Designing a minibinder against Flavobacterium ribonuclease D

The starting design is a three-helix minibinder of 63 residues, modelled against ribonuclease D from Flavobacterium.

Target sequence: MNVQVFSVRVDAPHLAQDQQQLNDFIASVELVQSDTHFIESDASYWSVLLHYKEKINLAPREKESLTDLTQDQVDRFQHLKKWRNEKAKTNGVKPFIICHNSHLIQIAVQHPKTISDFQWIKGFGEKRTQHYADEIVELLENIYLNQEEIL

Starting binder: SEEEIEELIEQLDNKADEMFDEALEEAKRTGDNSAINRILRDFYISFDDLTYEELEKFLEKLR

Computed backbone of the complex, before any changes:
Amino acid sequence: MNVQVFSVRVDAPHLAQDQQQLNDFIASVELVQSDTHFIESDASYWSVLLHYKEKINLAPREKESLTDLTQDQVDRFQHLKKWRNEKAKTNGVKPFIICHNSHLIQIAVQHPKTISDFQWIKGFGEKRTQHYADEIVELLENIYLNQEEIL
Amino acid sequence: SEEEIEELIEQLDNKADEMFDEALEEAKRTGDNSAINRILRDFYISFDDLTYEELEKFLEKLR
């Protein structure tokens, strides 16, 4: 569950713009609940609190066919899959317990360079970050250092 | 229900592996990465924030 706050000013030059921003955001998410309060001040406005979830991106968007992953991103994902399988064997668990393929894809695309970069890997979480982030960063760096002749 | 959610996440994760392996073999054979790119893009989202119904919908879409 996520929250977002908007201020929708009521004076004529701002109202249309602020409404458009709000409507565009609502269209981009799965809206769960809204709370609205009018704030009377020098520049009166509606304070709008939205509770929302991200949409499941299963349907093609107009630009999804225009964005391909690079070969480097695909290669990183393959190395990450191998790492997860080996870690799962070492820990005696199924691979999805280590982390999910959705996490590995995000890591392959974003190429985190530091532990703090893992805050952008949705769903990975602080516990997985503590356990695996150092290994993953080192793994990704070593791909380029130990790159074999893949011809 | 928490166990049911975890089972759905496992099924989705297993499906992602299967689809990727198939797409990778196709790309090697044809030189076309389109299937790989679509699968990786579809699985770019986090499952941990999804409800049981959203997970089922996602799994059903993948078939």

Binder helix 1 presents Glu10, Asp13, Asp17 and Asp21 to the target's basic Lys94, Arg84 and Lys81. Helix 2 lays Leu40 against target Leu69, Phe77 and Ile105, and pairs Arg41 with target Asp68. All structures and outcomes here are computed predictions, untested by experiment.

1. Q: What does I9L+N37Y, in helices 1 and 2, do? A: It scores about level with the start, which remains the parent sequence. Leu9 keeps the contact with target His100. Tyr37 trades a hydrogen bond to the target's Leu69 backbone for packing against Thr70. The binder shifts, losing its salt bridge to target Asp68 but gaining contacts that may compensate.

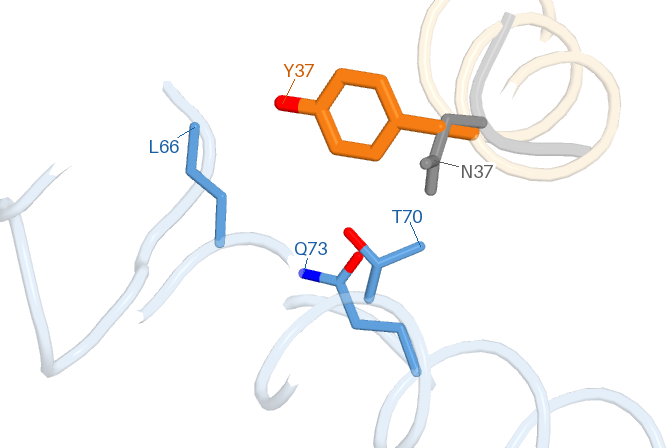
N37Y near target Leu66, Thr70 and Gln73, with the old binder overlaid on the new pose (old side chain gray, new orange, target blue). Here and below, any dashes link polar atoms that lie close in one sampled model; the description keeps to bonds found in a majority of the models.

2. Q: How does F20L+R41K, in helices 1 and 2, fare? A: It scores above the parent sequence and replaces it. Leu20 keeps target Phe77 and reaches Asn101 instead of Gln78 and Lys81. Lys41 preserves the salt bridge to target Asp68 and adds packing against Leu66. Some contacts elsewhere disappear, and neither mutation can be credited alone.

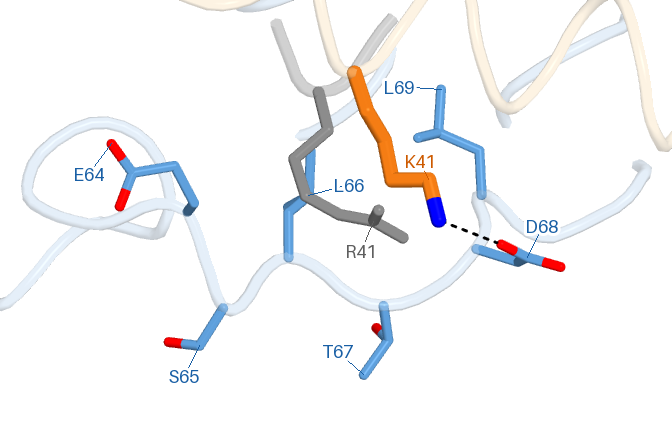
R41K beside target Leu66, Thr67 and Asp68.

3. Q: What follows from N33G+K41N, in a loop and helix 2? A: The design is inferior by the score. Gly33 loses a hydrogen bond to target Gln71. Asn41 still touches target Leu66 but, being neutral, forms no salt bridge with Asp68. Either loss could explain the decline.

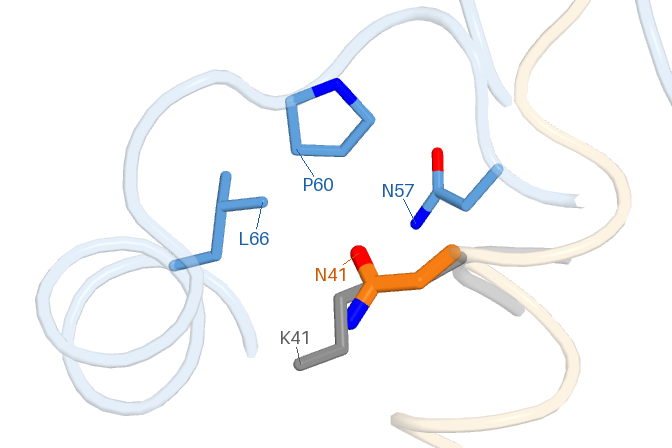
K41N near target Asn57, Pro60 and Leu66, with the old binder overlaid on the new pose.

4. Q: What about D13Q+K41N, in helices 1 and 2? A: It scores far below the parent sequence, with no reliable placement on the target. Binder Asp13 normally pairs with target Arg84 and hydrogen-bonds to Asn101. Since design 3 also carries K41N and suffers less, removing the charge at position 13 probably adds to the damage.

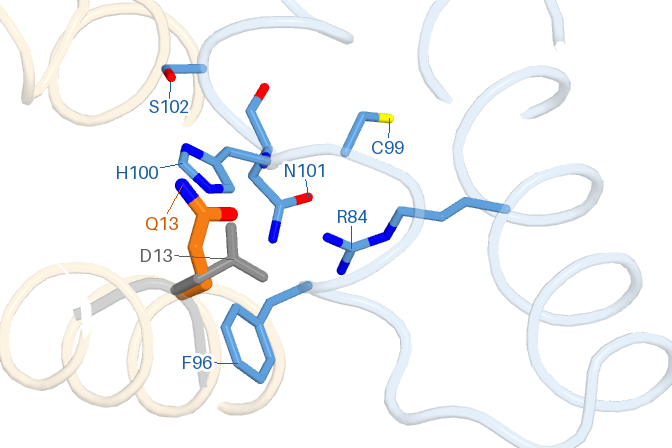
D13Q overlaid on the earlier pose, near target Arg84, Phe96 and Asn101.

5. Q: How does D21L+F43V, in helices 1 and 2, compare? A: It is predicted to be severely damaging, and its position on the target is uncertain. Leucine cannot reproduce Asp21's salt bridge to target Lys81. Binder Phe43 only grazes target Ser102 and Ile105, though shrinking it could disturb the binder's own packing.

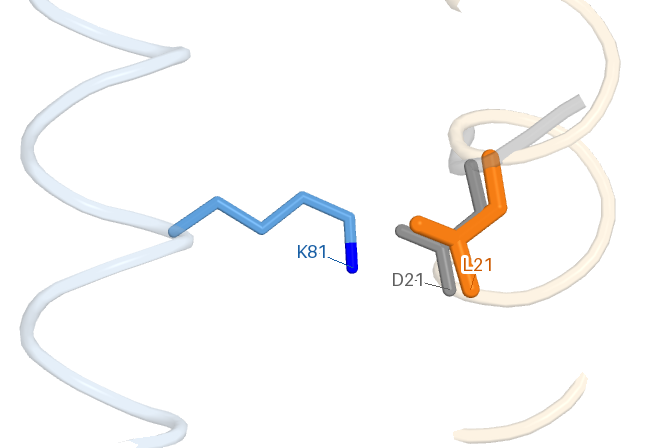
D21L overlaid on the earlier pose, beside target Lys81.

6. Q: What comes of D13T+I45Q, in helix 1 and the loop after helix 2? A: This design scores below the parent sequence. Short, neutral Thr13 gives up the salt bridge to target Arg84 and the hydrogen bonds to Asn101. Gln45 gains a hydrogen bond to target Arg61, apparently too little compensation.

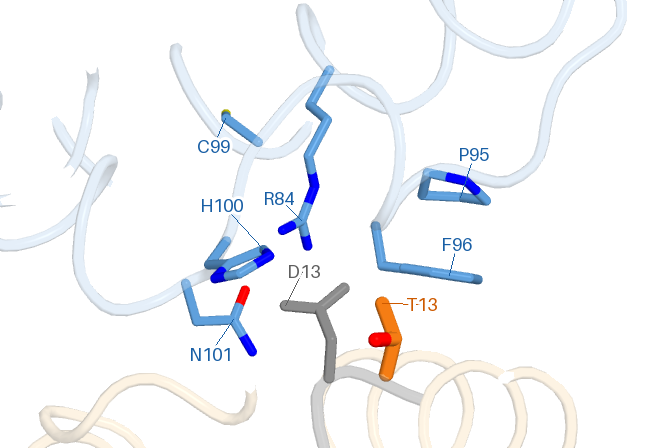
D13T among target Arg84, Pro95, Phe96 and Asn101.

7. Q: Where does D21I+S46Q, in the same helix and loop, land? A: It is far inferior by the score, and no dependable complex emerges. In the parent sequence, Asp21 pairs with target Lys81, and Ser46 hydrogen-bonds to the target's Lys122 backbone. As in design 5, losing the acid is a plausible cause, but the longer glutamine may contribute.

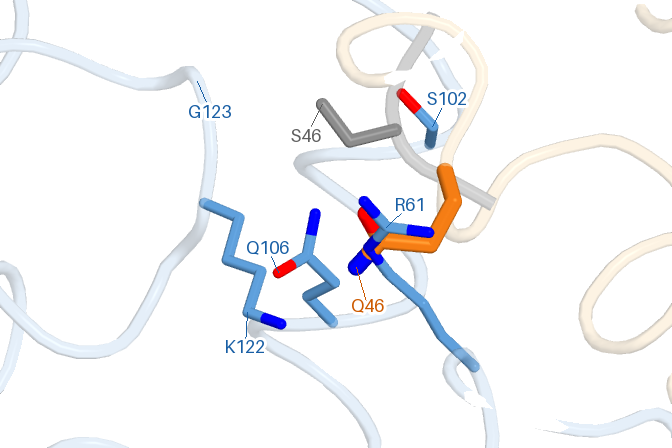
S46Q overlaid on the earlier pose, near target Arg61, Gln106 and Lys122.

8. Q: What is the effect of D13Y+A16L, both in helix 1? A: Heavy damage is predicted, leaving the binding mode unresolved. Binder Asp13 and Ala16 both meet target Asn101 in the parent sequence. Larger side chains may crowd that spot, and tyrosine lacks the charge to pair with target Arg84.

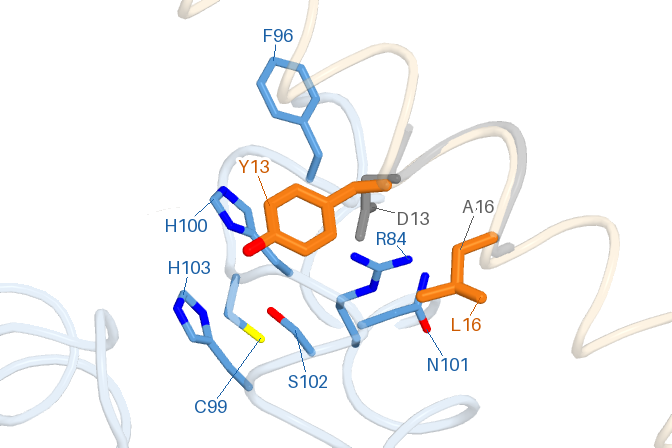
D13Y+A16L overlaid on the earlier pose, near target Arg84, Phe96 and Asn101.

9. Q: How does N33F+F43S, in a loop and helix 2, perform? A: It scores far below the parent sequence. Phe33 replaces the hydrogen bond to target Gln71 with packing against Gln71 and Val74, while Ser43 makes only glancing contact. The unchanged binder Asp13 loses its bonds to target Arg84 and Asn101, suggesting that these mutations unsettle helix 1 indirectly.

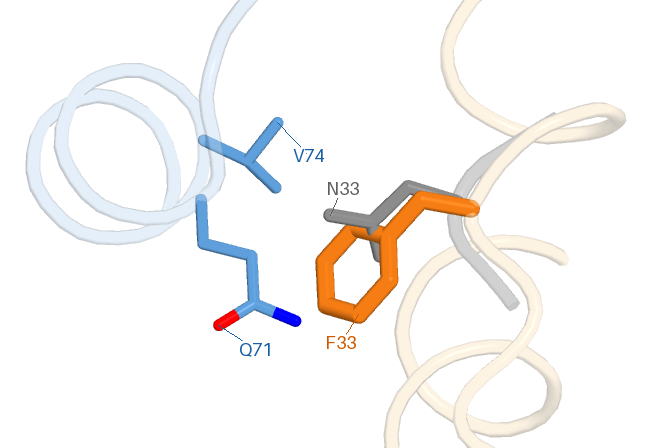
N33F near target Gln71 and Val74, with the old binder overlaid on the new pose.

10. Q: What happens with D13F+D17I, a turn apart in helix 1? A: The design is greatly inferior by the score and cannot be placed with confidence. Both aspartates normally engage target Arg84 and Asn101, and Asp17 also pairs with target Lys81. Hydrophobic replacements probably leave this polar patch without partners.

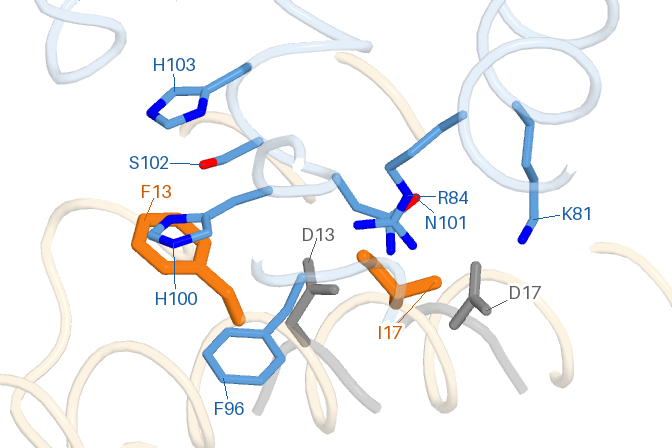
D13F+D17I overlaid on the earlier pose, near target Lys81, Arg84 and Asn101.

11. Q: And K41E+F43E, both in helix 2? A: This pair is predicted to be very damaging, with no trustworthy pose. Glu41 puts a negative charge where lysine pairs with target Asp68, likely turning attraction into repulsion. Glu43 adds another in place of a hydrophobic ring near target Ile105.

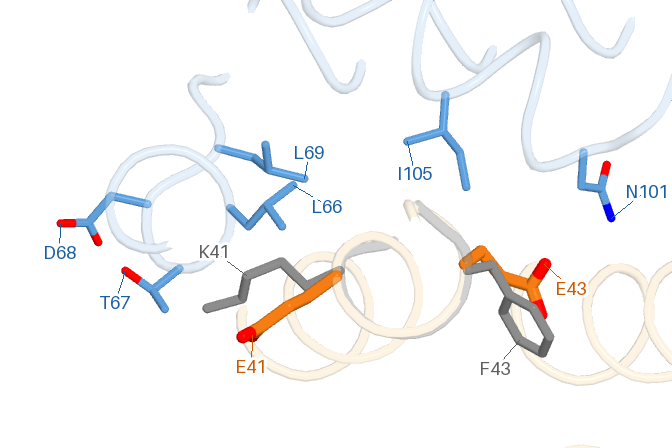
K41E+F43E with target Leu66, Asp68, Asn101 and Ile105.

12. Q: What does D13F+I45E, in helix 1 and a loop, yield? A: It scores far below the parent sequence, and its docking is uncertain. Phenylalanine cannot supply Asp13's polar bonds to target Arg84 and Asn101. Binder Ile45 merely brushes target Arg61 and Ser102, so position 13 is the likelier cause.

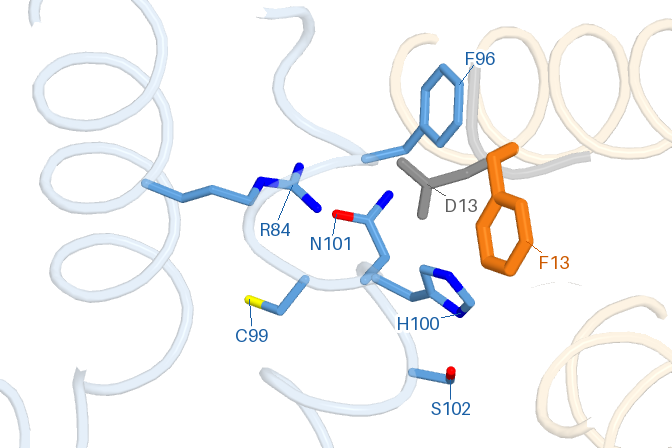
D13F among target Arg84, Phe96, His100 and Asn101.

13. Q: How does L40A+L50Y, in helix 2 and the following loop, fare? A: It is far superior by the score and becomes the parent sequence. Ala40 retains target Ile105 but loses Leu69 and Phe77. Whereas Leu50 has no lasting target contact, Tyr50 rests against target Leu58 and Ala59 and hydrogen-bonds to the latter's backbone. Binder Ile45 also regains a backbone hydrogen bond to target Ser102. The tyrosine's foothold may explain the gain, though the smaller alanine could also help the binder settle.

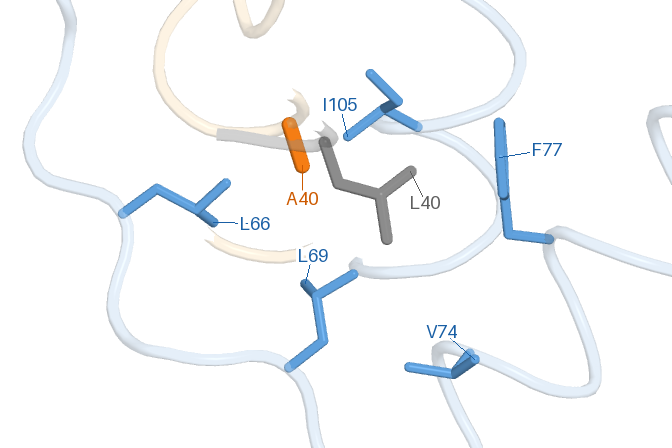
L40A facing target Leu69, Phe77 and Ile105.

14. Q: What results from I45N+F58M, in a loop and helix 3? A: The pair is predicted to be tolerated without benefit, so the parent sequence stays. Asn45 touches target Lys63 instead of bonding to Ser102, and Met58 newly reaches target Leu58. Binder Asp49 switches its salt bridge from target Lys122 to Lys63. Gains and losses appear to cancel.

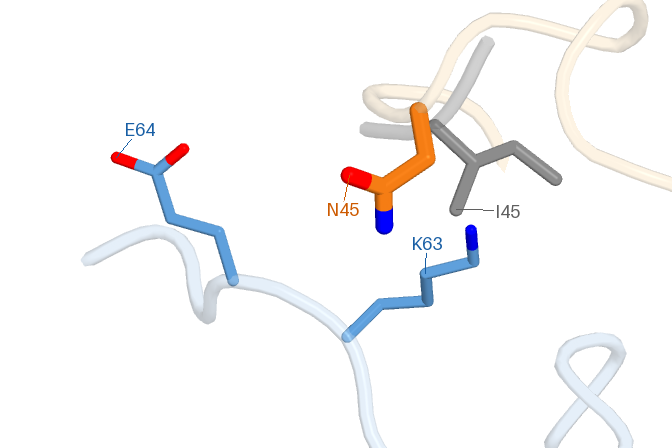
I45N near target Lys63 and Glu64, with the old binder overlaid on the new pose.

15. Q: How does K41R+L62I, in helices 2 and 3, compare? A: It scores about the same and is not carried forward. Arg41 keeps the salt bridge to target Asp68 and adds a hydrogen bond to the Leu66 backbone, while neither side chain at binder position 62 steadily meets the target. Either positive residue seems to serve at 41, hinting that F20L matters more in design 2, although the backgrounds differ.

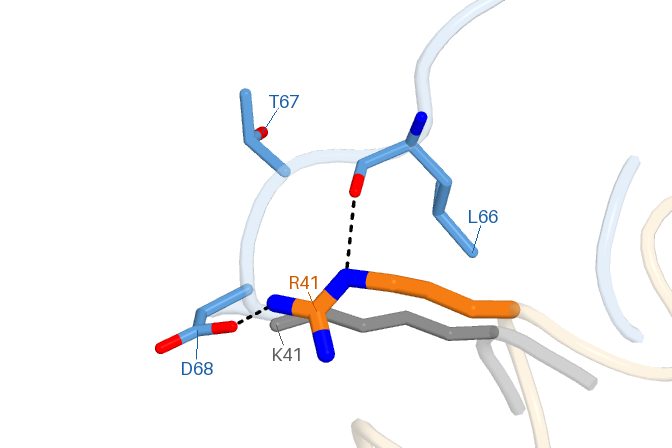
K41R beside target Leu66, Thr67 and Asp68.

16. Q: What does D13E+D42I, in helices 1 and 2, do? A: It is predicted to be advantageous and becomes the parent sequence. Glu13 keeps the negative charge and the bonds to target Arg84 and Asn101, and its longer chain adds packing against Asn101. Ile42 makes a hydrophobic contact with target Ile56, where aspartate has no stable target partner. Either mutation, or both, may be responsible.

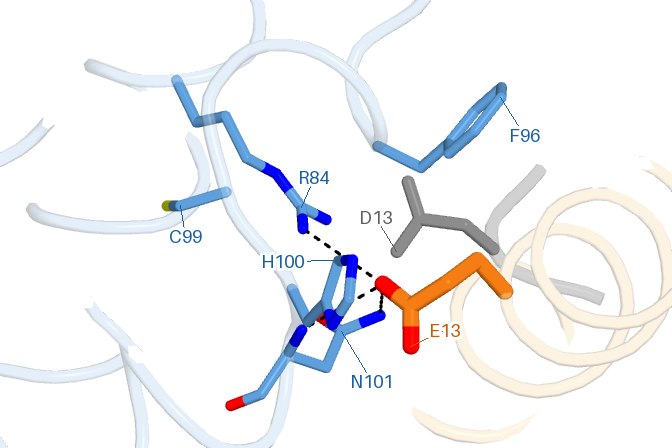
D13E among target Arg84, Phe96, His100 and Asn101.

Design 16 is the best overall. It carries D13E+F20L+L40A+R41K+D42I+L50Y, scores far above the start, and has a confidently predicted interface.

Final binder: SEEEIEELIEQLENKADEMLDEALEEAKRTGDNSAINRIAKIFYISFDDYTYEELEKFLEKLR

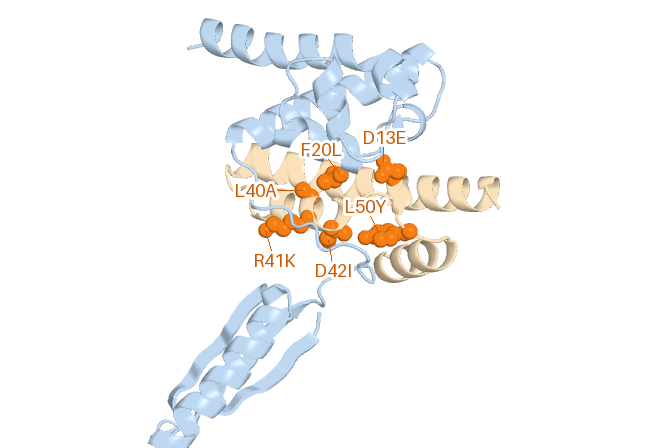
The final complex, with the target pale blue, the binder pale orange and side chains that differ from the start as orange spheres.

The predictions favor an acidic face on binder helix 1, with positions 13, 17 and 21 engaging target Arg84, Asn101 and Lys81. Position 13 has the most support: aspartate and glutamate both serve, while every design with a neutral residue there scores lower. On helix 2, they favor lysine or arginine at 41, opposite target Asp68.

Around these charges, the higher-scoring designs place Leu20 against target Phe77, a small alanine at binder position 40, and Ile42 and Tyr50 against the target loop bearing Ile56 and Leu58. The predictions argue against hydrophobic residues at binder positions 13, 17 or 21, a neutral or acidic residue at 41, and replacing binder Phe43, whose slight target contacts do not explain its apparent importance. Because every mutation comes with a partner, these preferences for single positions remain inferences.